# Editing a nanobody against Leifsonia phosphoglycerate mutase

The nanobody covers a patch of Leifsonia phosphoglycerate mutase made of two neighbouring helices and a strand near the C-terminus, together with the tail that follows it. The helices offer small and aliphatic side chains flanked by charges, while the strand offers exposed backbone for hydrogen bonding. All structures and outcomes here are computed, and none comes from an experiment.

Target: MTSSPTRFLLVRHGETDWNRQGRVQGHTDIPLNDLGRAQALAAADVLSSAEPTRIIASPLGRAAETAAIITEAIGGPAVETEADFIEMQYGEAEGAVWQDIRHLYSDGVVPGAEARPAVLERSTAALRRLAAESTGTVIVASHGGVINGLTRHTTSPDEFPGSADNGSITEFAVSGSDIRFVGRTRIDAAVNVEA

Starting nanobody: QVQLVESGGGLVQAGGSLTLSCVASGRTSGTVVTGWFRQAPGKEREFVAAIGWTRGVTNYADSVKGRFTISRDDAKNTVYLQMNSLKPEETAVYYCAAFVLLRSGGNNEIKIYWGQGTQVTVSS

This is the structural model for those sequences.
Amino acid sequence: MTSSPTRFLLVRHGETDWNRQGRVQGHTDIPLNDLGRAQALAAADVLSSAEPTRIIASPLGRAAETAAIITEAIGGPAVETEADFIEMQYGEAEGAVWQDIRHLYSDGVVPGAEARPAVLERSTAALRRLAAESTGTVIVASHGGVINGLTRHTTSPDEFPGSADNGSITEFAVSGSDIRFVGRTRIDAAVNVEA
Amino acid sequence: QVQLVESGGGLVQAGGSLTLSCVASGRTSGTVVTGWFRQAPGKEREFVAAIGWTRGVTNYADSVKGRFTISRDDAKNTVYLQMNSLKPEETAVYYCAAFVLLRSGGNNEIKIYWGQGTQVTVSS
């Protein structure tokens, strides 16, 4: 029997140019674009009252920079790195515009890609381990594949709130092996302006 | 609803300076970030600078660091962009944007509100 649940606030890293272009990133290390840094600052302001005991990031630069912006803005703890929150590897799909190639993978298999159950297994294990090691609130900068997998796992299909936007914050409560979806703060996508 | 009105645009020679203002009115509670974006003809809107509400932390596009300064006057609900050493390629319509946290029955959204824009023209 553990104490009160550990609160996890998972931030999807800010926008990259490949997000804007609809290109699959996976482990390809594309940096935040300028809007992505503004999104991270907006997330930081929402998180300013969270008083996190830890701030953790995926090792990919876009997530690490998102966490760095957040902790600087809120005066938070030093950013730690956790490999288990790294994005899904997308194999041969990395670099391609997803809308152009998605029909080639209707069975859900992309050569060289990490299996979705493996992503879920490592991310749930990381949450449980960190909950046992931490108190209060933990902020995690991670990726769409990780966050969406966790969210689908912890909601029914009817309750699934949709894919996490860049800069969005998804909250989970973790106690022992129990991981519960609590809620989400969404963020508008940038709006392109006609020339 | 928050309403944003930009001013201070105009014609300036390369190397010159301008100060843009963005006055916020209406329902301004919940603002988490106010910033500036710009759009040159035939190009997509790009981020310029932002300032956070809580601690006033600033963030700048790499292309403007050291030349532009964003600041805030809370008493006037106004955000400023001081633009120094302006370059002809910085000719654009400059838009103020407010990132506003809206809370609704356990669902939250950061909504982005835009001003109408102010033209900055930098002559060579």

Numbering runs sequentially along each chain, not by an antibody scheme. At the start, CDR1 and CDR2 lie over target L41, A42 and D45, framework residues meet target D34 to A38, and CDR3 runs alongside target T185 to D188. Every edit is in the binder, and each variant is compared with the working design, the best so far.

## 1. F99Y

F99Y is predicted to weaken binding. This CDR3 residue packs against target I187 with either ring, although binder R45 loses its contact with target V193. The added hydroxyl gains no hydrogen bond and may be unwelcome in nonpolar surroundings, so F99 stays.

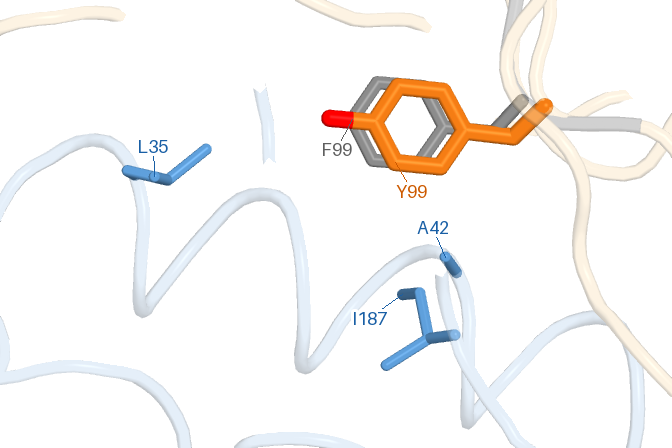
F99Y near target L35, A42 and I187, with the old side chain gray, the new one orange and target residues blue. The close-ups each come from a single predicted structure, whose polar contacts are dashed; a bond that most other predictions lack is treated as absent in the text.

## 2. V32P + I110V

Predicted binding weakens sharply with V32P + I110V, and the pair is dropped. Before the edits, V32 in CDR1 rests on target A42 and D45. I110 in CDR3 packs against target V46, T185 and I187 while its backbone pairs with R186 and D188.

The variant cannot be placed reliably on the target. Proline could distort CDR1 and valine could leave a gap under CDR3, but their effects cannot be separated.

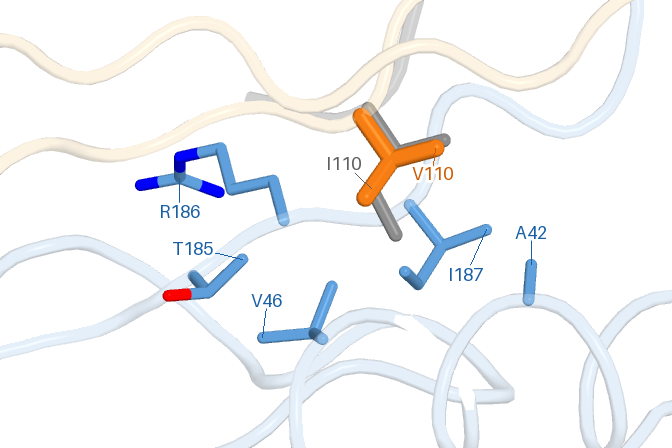
I110V with target A42, V46, T185, R186 and I187.

## 3. V32Y

V32Y is also predicted to weaken binding greatly. Valine sits against target A42 and D45, whereas tyrosine yields no trustworthy model of the complex. The likely problem is too little room for an aromatic ring against the helix, and V32 is retained.

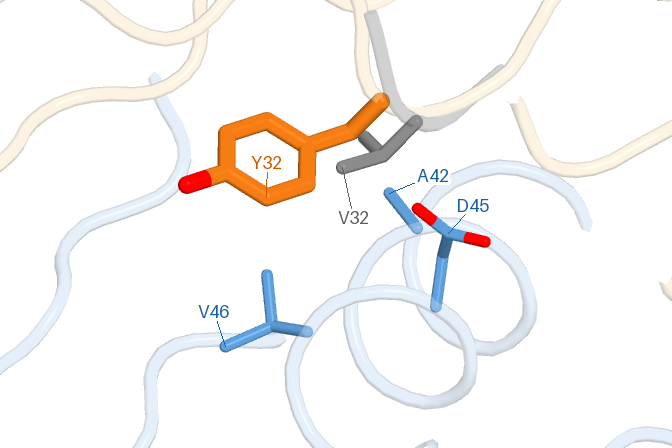
V32Y beside target A42, D45 and V46.

## 4. F99V + N108Q

Together, F99V + N108Q cause a large predicted weakening and are discarded. F99 had packed on target I187, while N108 in CDR3 had hydrogen bonded to T185 and paired its backbone with R186.

The new binding arrangement is too uncertain to read contacts from. Valine removes much of a hydrophobic side chain and glutamine moves an amide farther out, so either could be responsible.

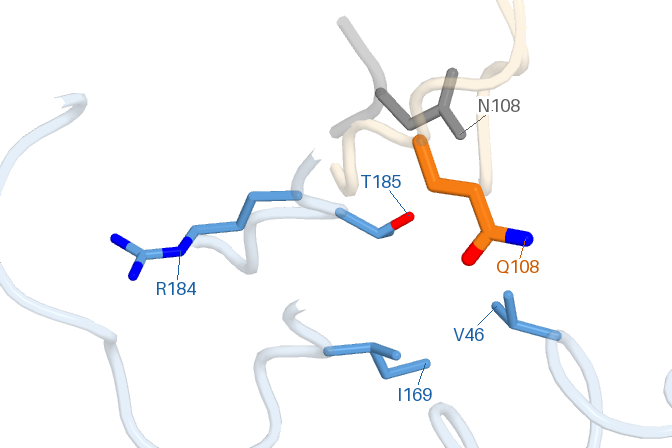
N108Q, with the variant laid onto the earlier design's pose, near target V46, I169, R184 and T185.

## 5. G52T

G52T is predicted to strengthen binding and enters the working design. Glycine in CDR2 only grazes target L41 and D45, but threonine packs against both, plausibly filling a small gap.

Elsewhere, binder E109 gains a salt bridge to target R186. Binder V57 and A61 lose packing contacts, and E46 replaces D62 as the binder acid close to target D34.

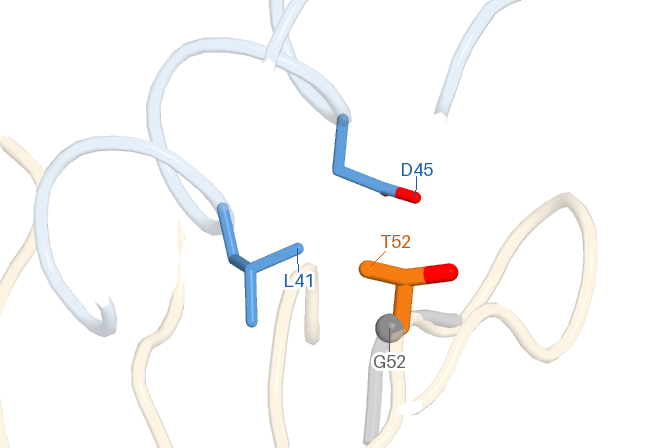
G52T against target L41 and D45.

## 6. W53S

W53S leaves predicted binding about the same. In the working design this CDR2 tryptophan hardly reaches target D45, and neither does serine. The large ring appears to add little to the interface, but removing it brings no advantage, so W53 remains.

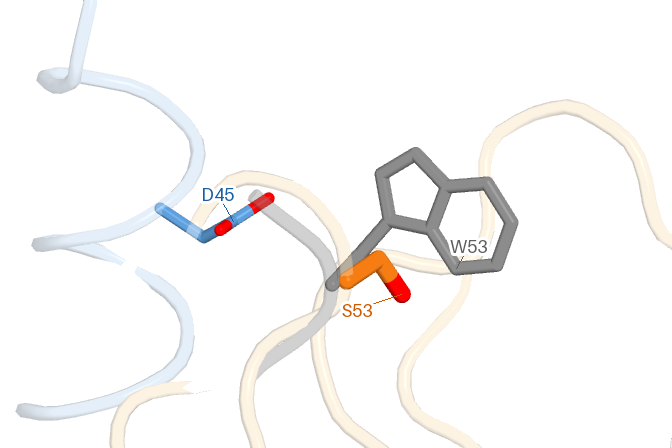
W53S next to target D45.

## 7. N59Y

With N59Y, binding is predicted to be essentially unchanged. Asparagine in CDR2 only skims target R37 and L41, while tyrosine packs on both and hydrogen bonds to R37. The added contacts bring no clear benefit, for reasons the model does not reveal, and the edit is not kept.

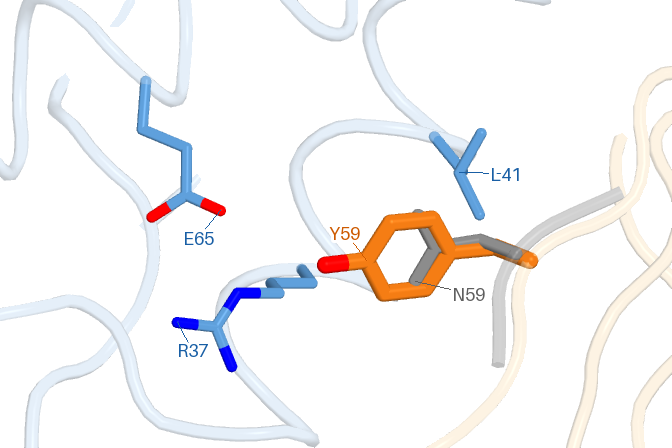
N59Y near target R37, L41 and E65.

## 8. R55Y + I112L

R55Y + I112L makes little difference to predicted binding. In CDR2, tyrosine preserves arginine's packing on target I74 but loses the hydrogen bond to that residue's backbone. In CDR3, I112 has only marginal contact with target D188, whereas leucine packs on D188 and A190 and makes a backbone hydrogen bond to D188.

A loss and a gain may cancel, or both may be minor. Neither edit is carried forward.

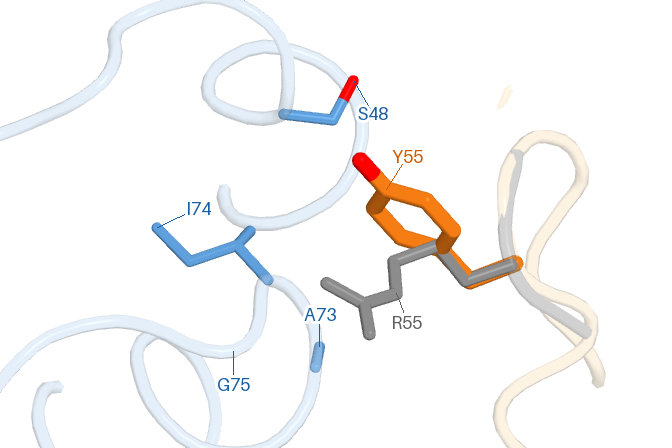
R55Y with target S48, A73, I74 and G75.

## 9. V57I + I112L

Predicted binding holds steady with V57I + I112L, so the working design is unchanged. Isoleucine extends the reach of CDR2 position 57 from target A73 to L41 as well, and binder R55, N59 and A61 pick up contacts.

L112 this time only brushes target D188, A190 and V191. Its closer fit in the previous variant is therefore not a dependable feature of leucine.

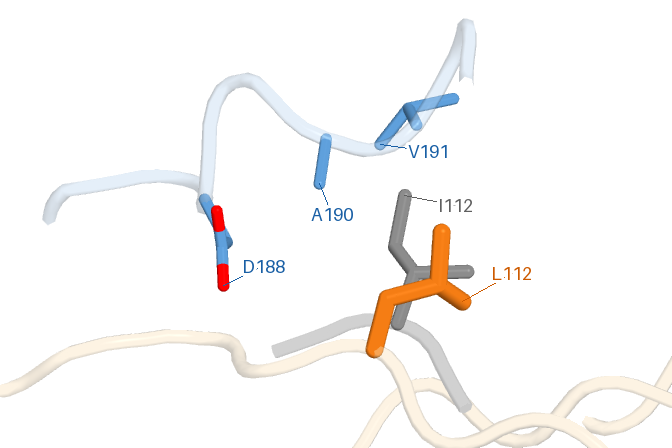
I112L beside target D188, A190 and V191.

## 10. F99W

F99W strengthens predicted binding and is adopted. In the working design phenylalanine packs on target A42, while tryptophan spans L35, A38 and I187. The larger ring seems to bridge the helix and the strand, using hydrophobic surface that tyrosine's hydroxyl could not supply.

Binder V57, A61 and D62 also gain contacts, including a backbone hydrogen bond from D62 to target D34. Binder V32 and V33 each give up a contact with the helix.

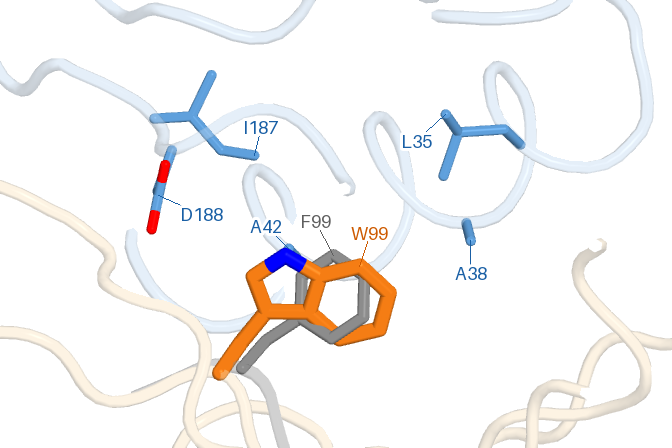
F99W among target L35, A38, A42, I187 and D188.

## 11. T54S + W99F

The combination T54S + W99F is predicted to weaken binding and is set aside. Serine in CDR2 keeps threonine's hydrogen bonds to target D45 but loses the packing on D45 and S48. Phenylalanine gives up target L35, A38 and I187 and scarcely meets A42.

Undoing the previous gain at position 99 could account for the result, so the cost of losing the T54 methyl group remains unknown.

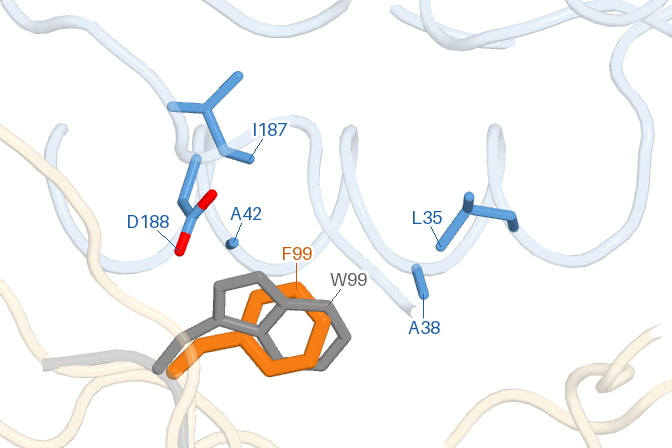
W99F with target L35, A38, A42, I187 and D188.

## 12. T52I

A large weakening of binding is predicted for T52I, so threonine stays. Both residues pack on target L41 and D45, but binder T54 loses target S48 and binder D62 loses its hydrogen bond to D34.

These changes do not fully explain so large a drop. Isoleucine may be too bulky here, and it puts a purely nonpolar group beside an aspartate.

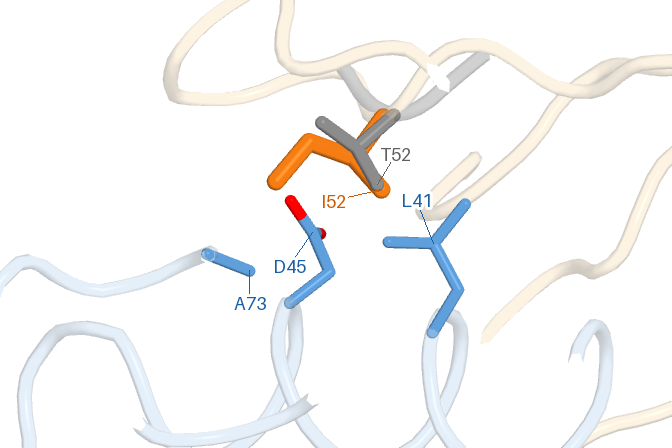
T52I near target L41, D45 and A73.

## 13. V33M + G106R

V33M + G106R is predicted to strengthen binding, and both edits join the working design. In CDR1, valine touches only target A42, while the longer, flexible methionine covers A38, L41 and A42.

In CDR3, glycine is barely in contact with target R184. Arginine pairs backbone to backbone with it and also hydrogen bonds to the backbone of F181 and V182, extending the contact along the strand. Binder W114 gains packing on target A190. Both edits look useful, but neither is tested alone.

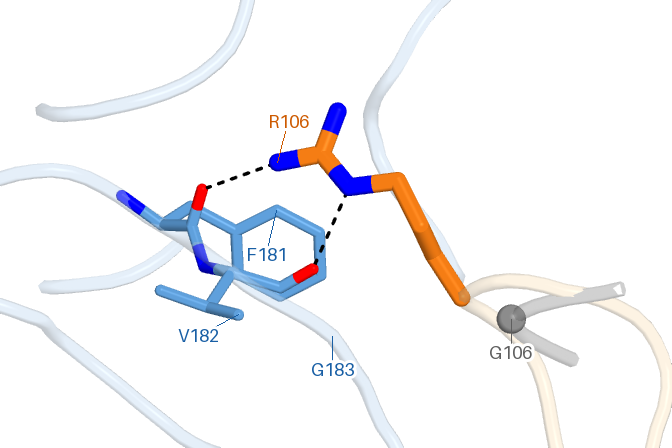
G106R alongside target F181, V182 and G183.

## 14. T52R

T52R is predicted to weaken binding severely and is rejected. Arginine keeps threonine's packing on target L41 and adds a salt bridge to D45 and a hydrogen bond to the A73 backbone. However, binder T54 loses its backbone hydrogen bond to D45 and its packing on S48, and binder V57 comes off A73.

As with isoleucine, the larger side chain seems to unseat its CDR2 neighbours, and a complementary charge does not compensate.

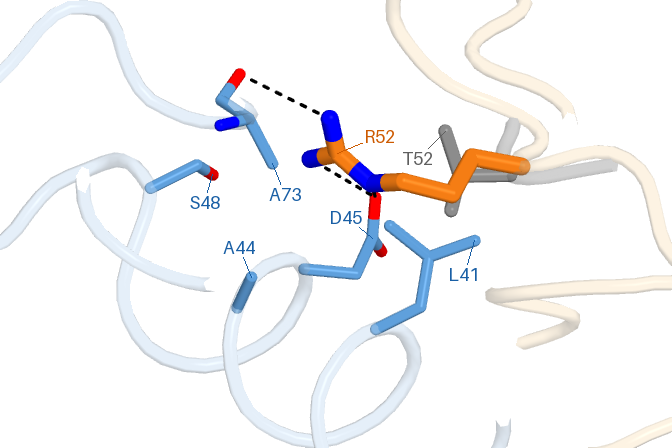
T52R with target L41, A44, D45, S48 and A73.

## 15. N59D

N59D has no appreciable effect on predicted binding, and N59 stays. Asparagine's packing on target R37 becomes a salt bridge, and binder Y60 adds a backbone hydrogen bond to R37. The cost of stripping water from the charges may offset the gain. With tyrosine also neutral, this position looks tolerant.

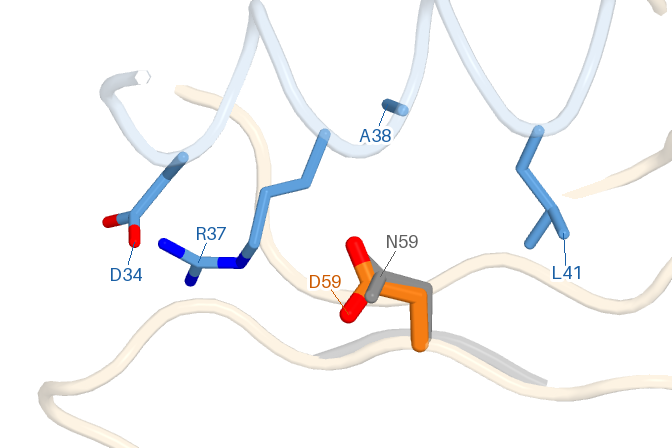
N59D near target D34, R37, A38 and L41.

## 16. R106Q

Binding is predicted to stay much the same with R106Q, which is not adopted. Glutamine loses the hydrogen bond to the target F181 backbone, but keeps the one to V182, packs on V182 and preserves the pairing with R184. A positive charge therefore seems unnecessary here.

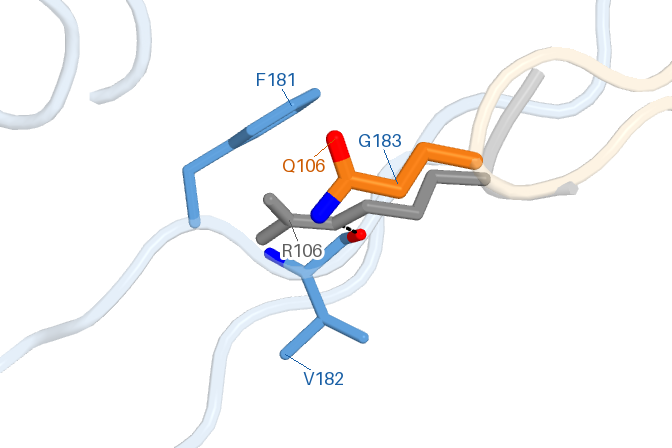
R106Q alongside target F181, V182 and G183.

## What the predictions favor

The best design carries V33M + G52T + F99W + G106R. It is predicted to bind much more strongly than the starting nanobody, and its interface is modelled with confidence.

Final nanobody: QVQLVESGGGLVQAGGSLTLSCVASGRTSGTVMTGWFRQAPGKEREFVAAITWTRGVTNYADSVKGRFTISRDDAKNTVYLQMNSLKPEETAVYYCAAWVLLRSGRNNEIKIYWGQGTQVTVSS

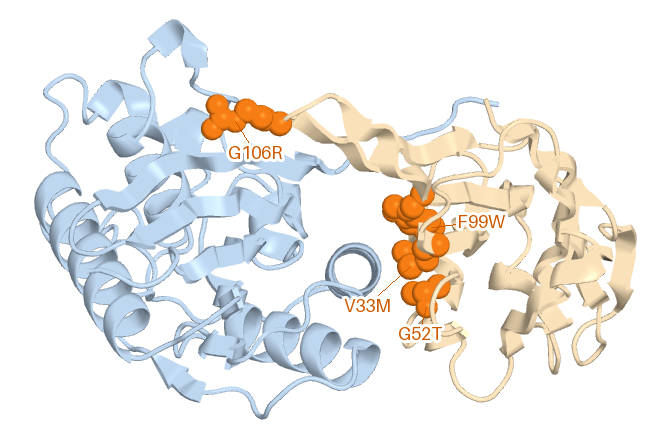
The final complex, with the target pale blue, the binder pale orange and side chains that differ from the start as orange spheres.

Over target A38 to V46, the predictions favor hydrophobic side chains of the right size: a compact valine at binder 32, methionine at 33 (adopted together with R106) and tryptophan at 99. W99 packs only on target A42 in the final model, so its exact contacts are less certain than its benefit. Around target L41 and D45, they favor a small threonine at binder 52, with T54 left in place to hydrogen bond to D45.

Along target R184 to D188, the favored design pairs backbone through binder 106, 108 and 110, with I110 packing on target V46, T185 and I187. Arginine and glutamine serve about equally at 106. Binder 53 and 59 tolerate the changes tried, as do 55, 57 and 112 in paired edits.

The predictions argue against tyrosine at binder 32 or 99, isoleucine or arginine at 52, and the pairs V32P + I110V and F99V + N108Q. A new salt bridge is no guarantee of a gain, especially when it displaces contacts that already fit.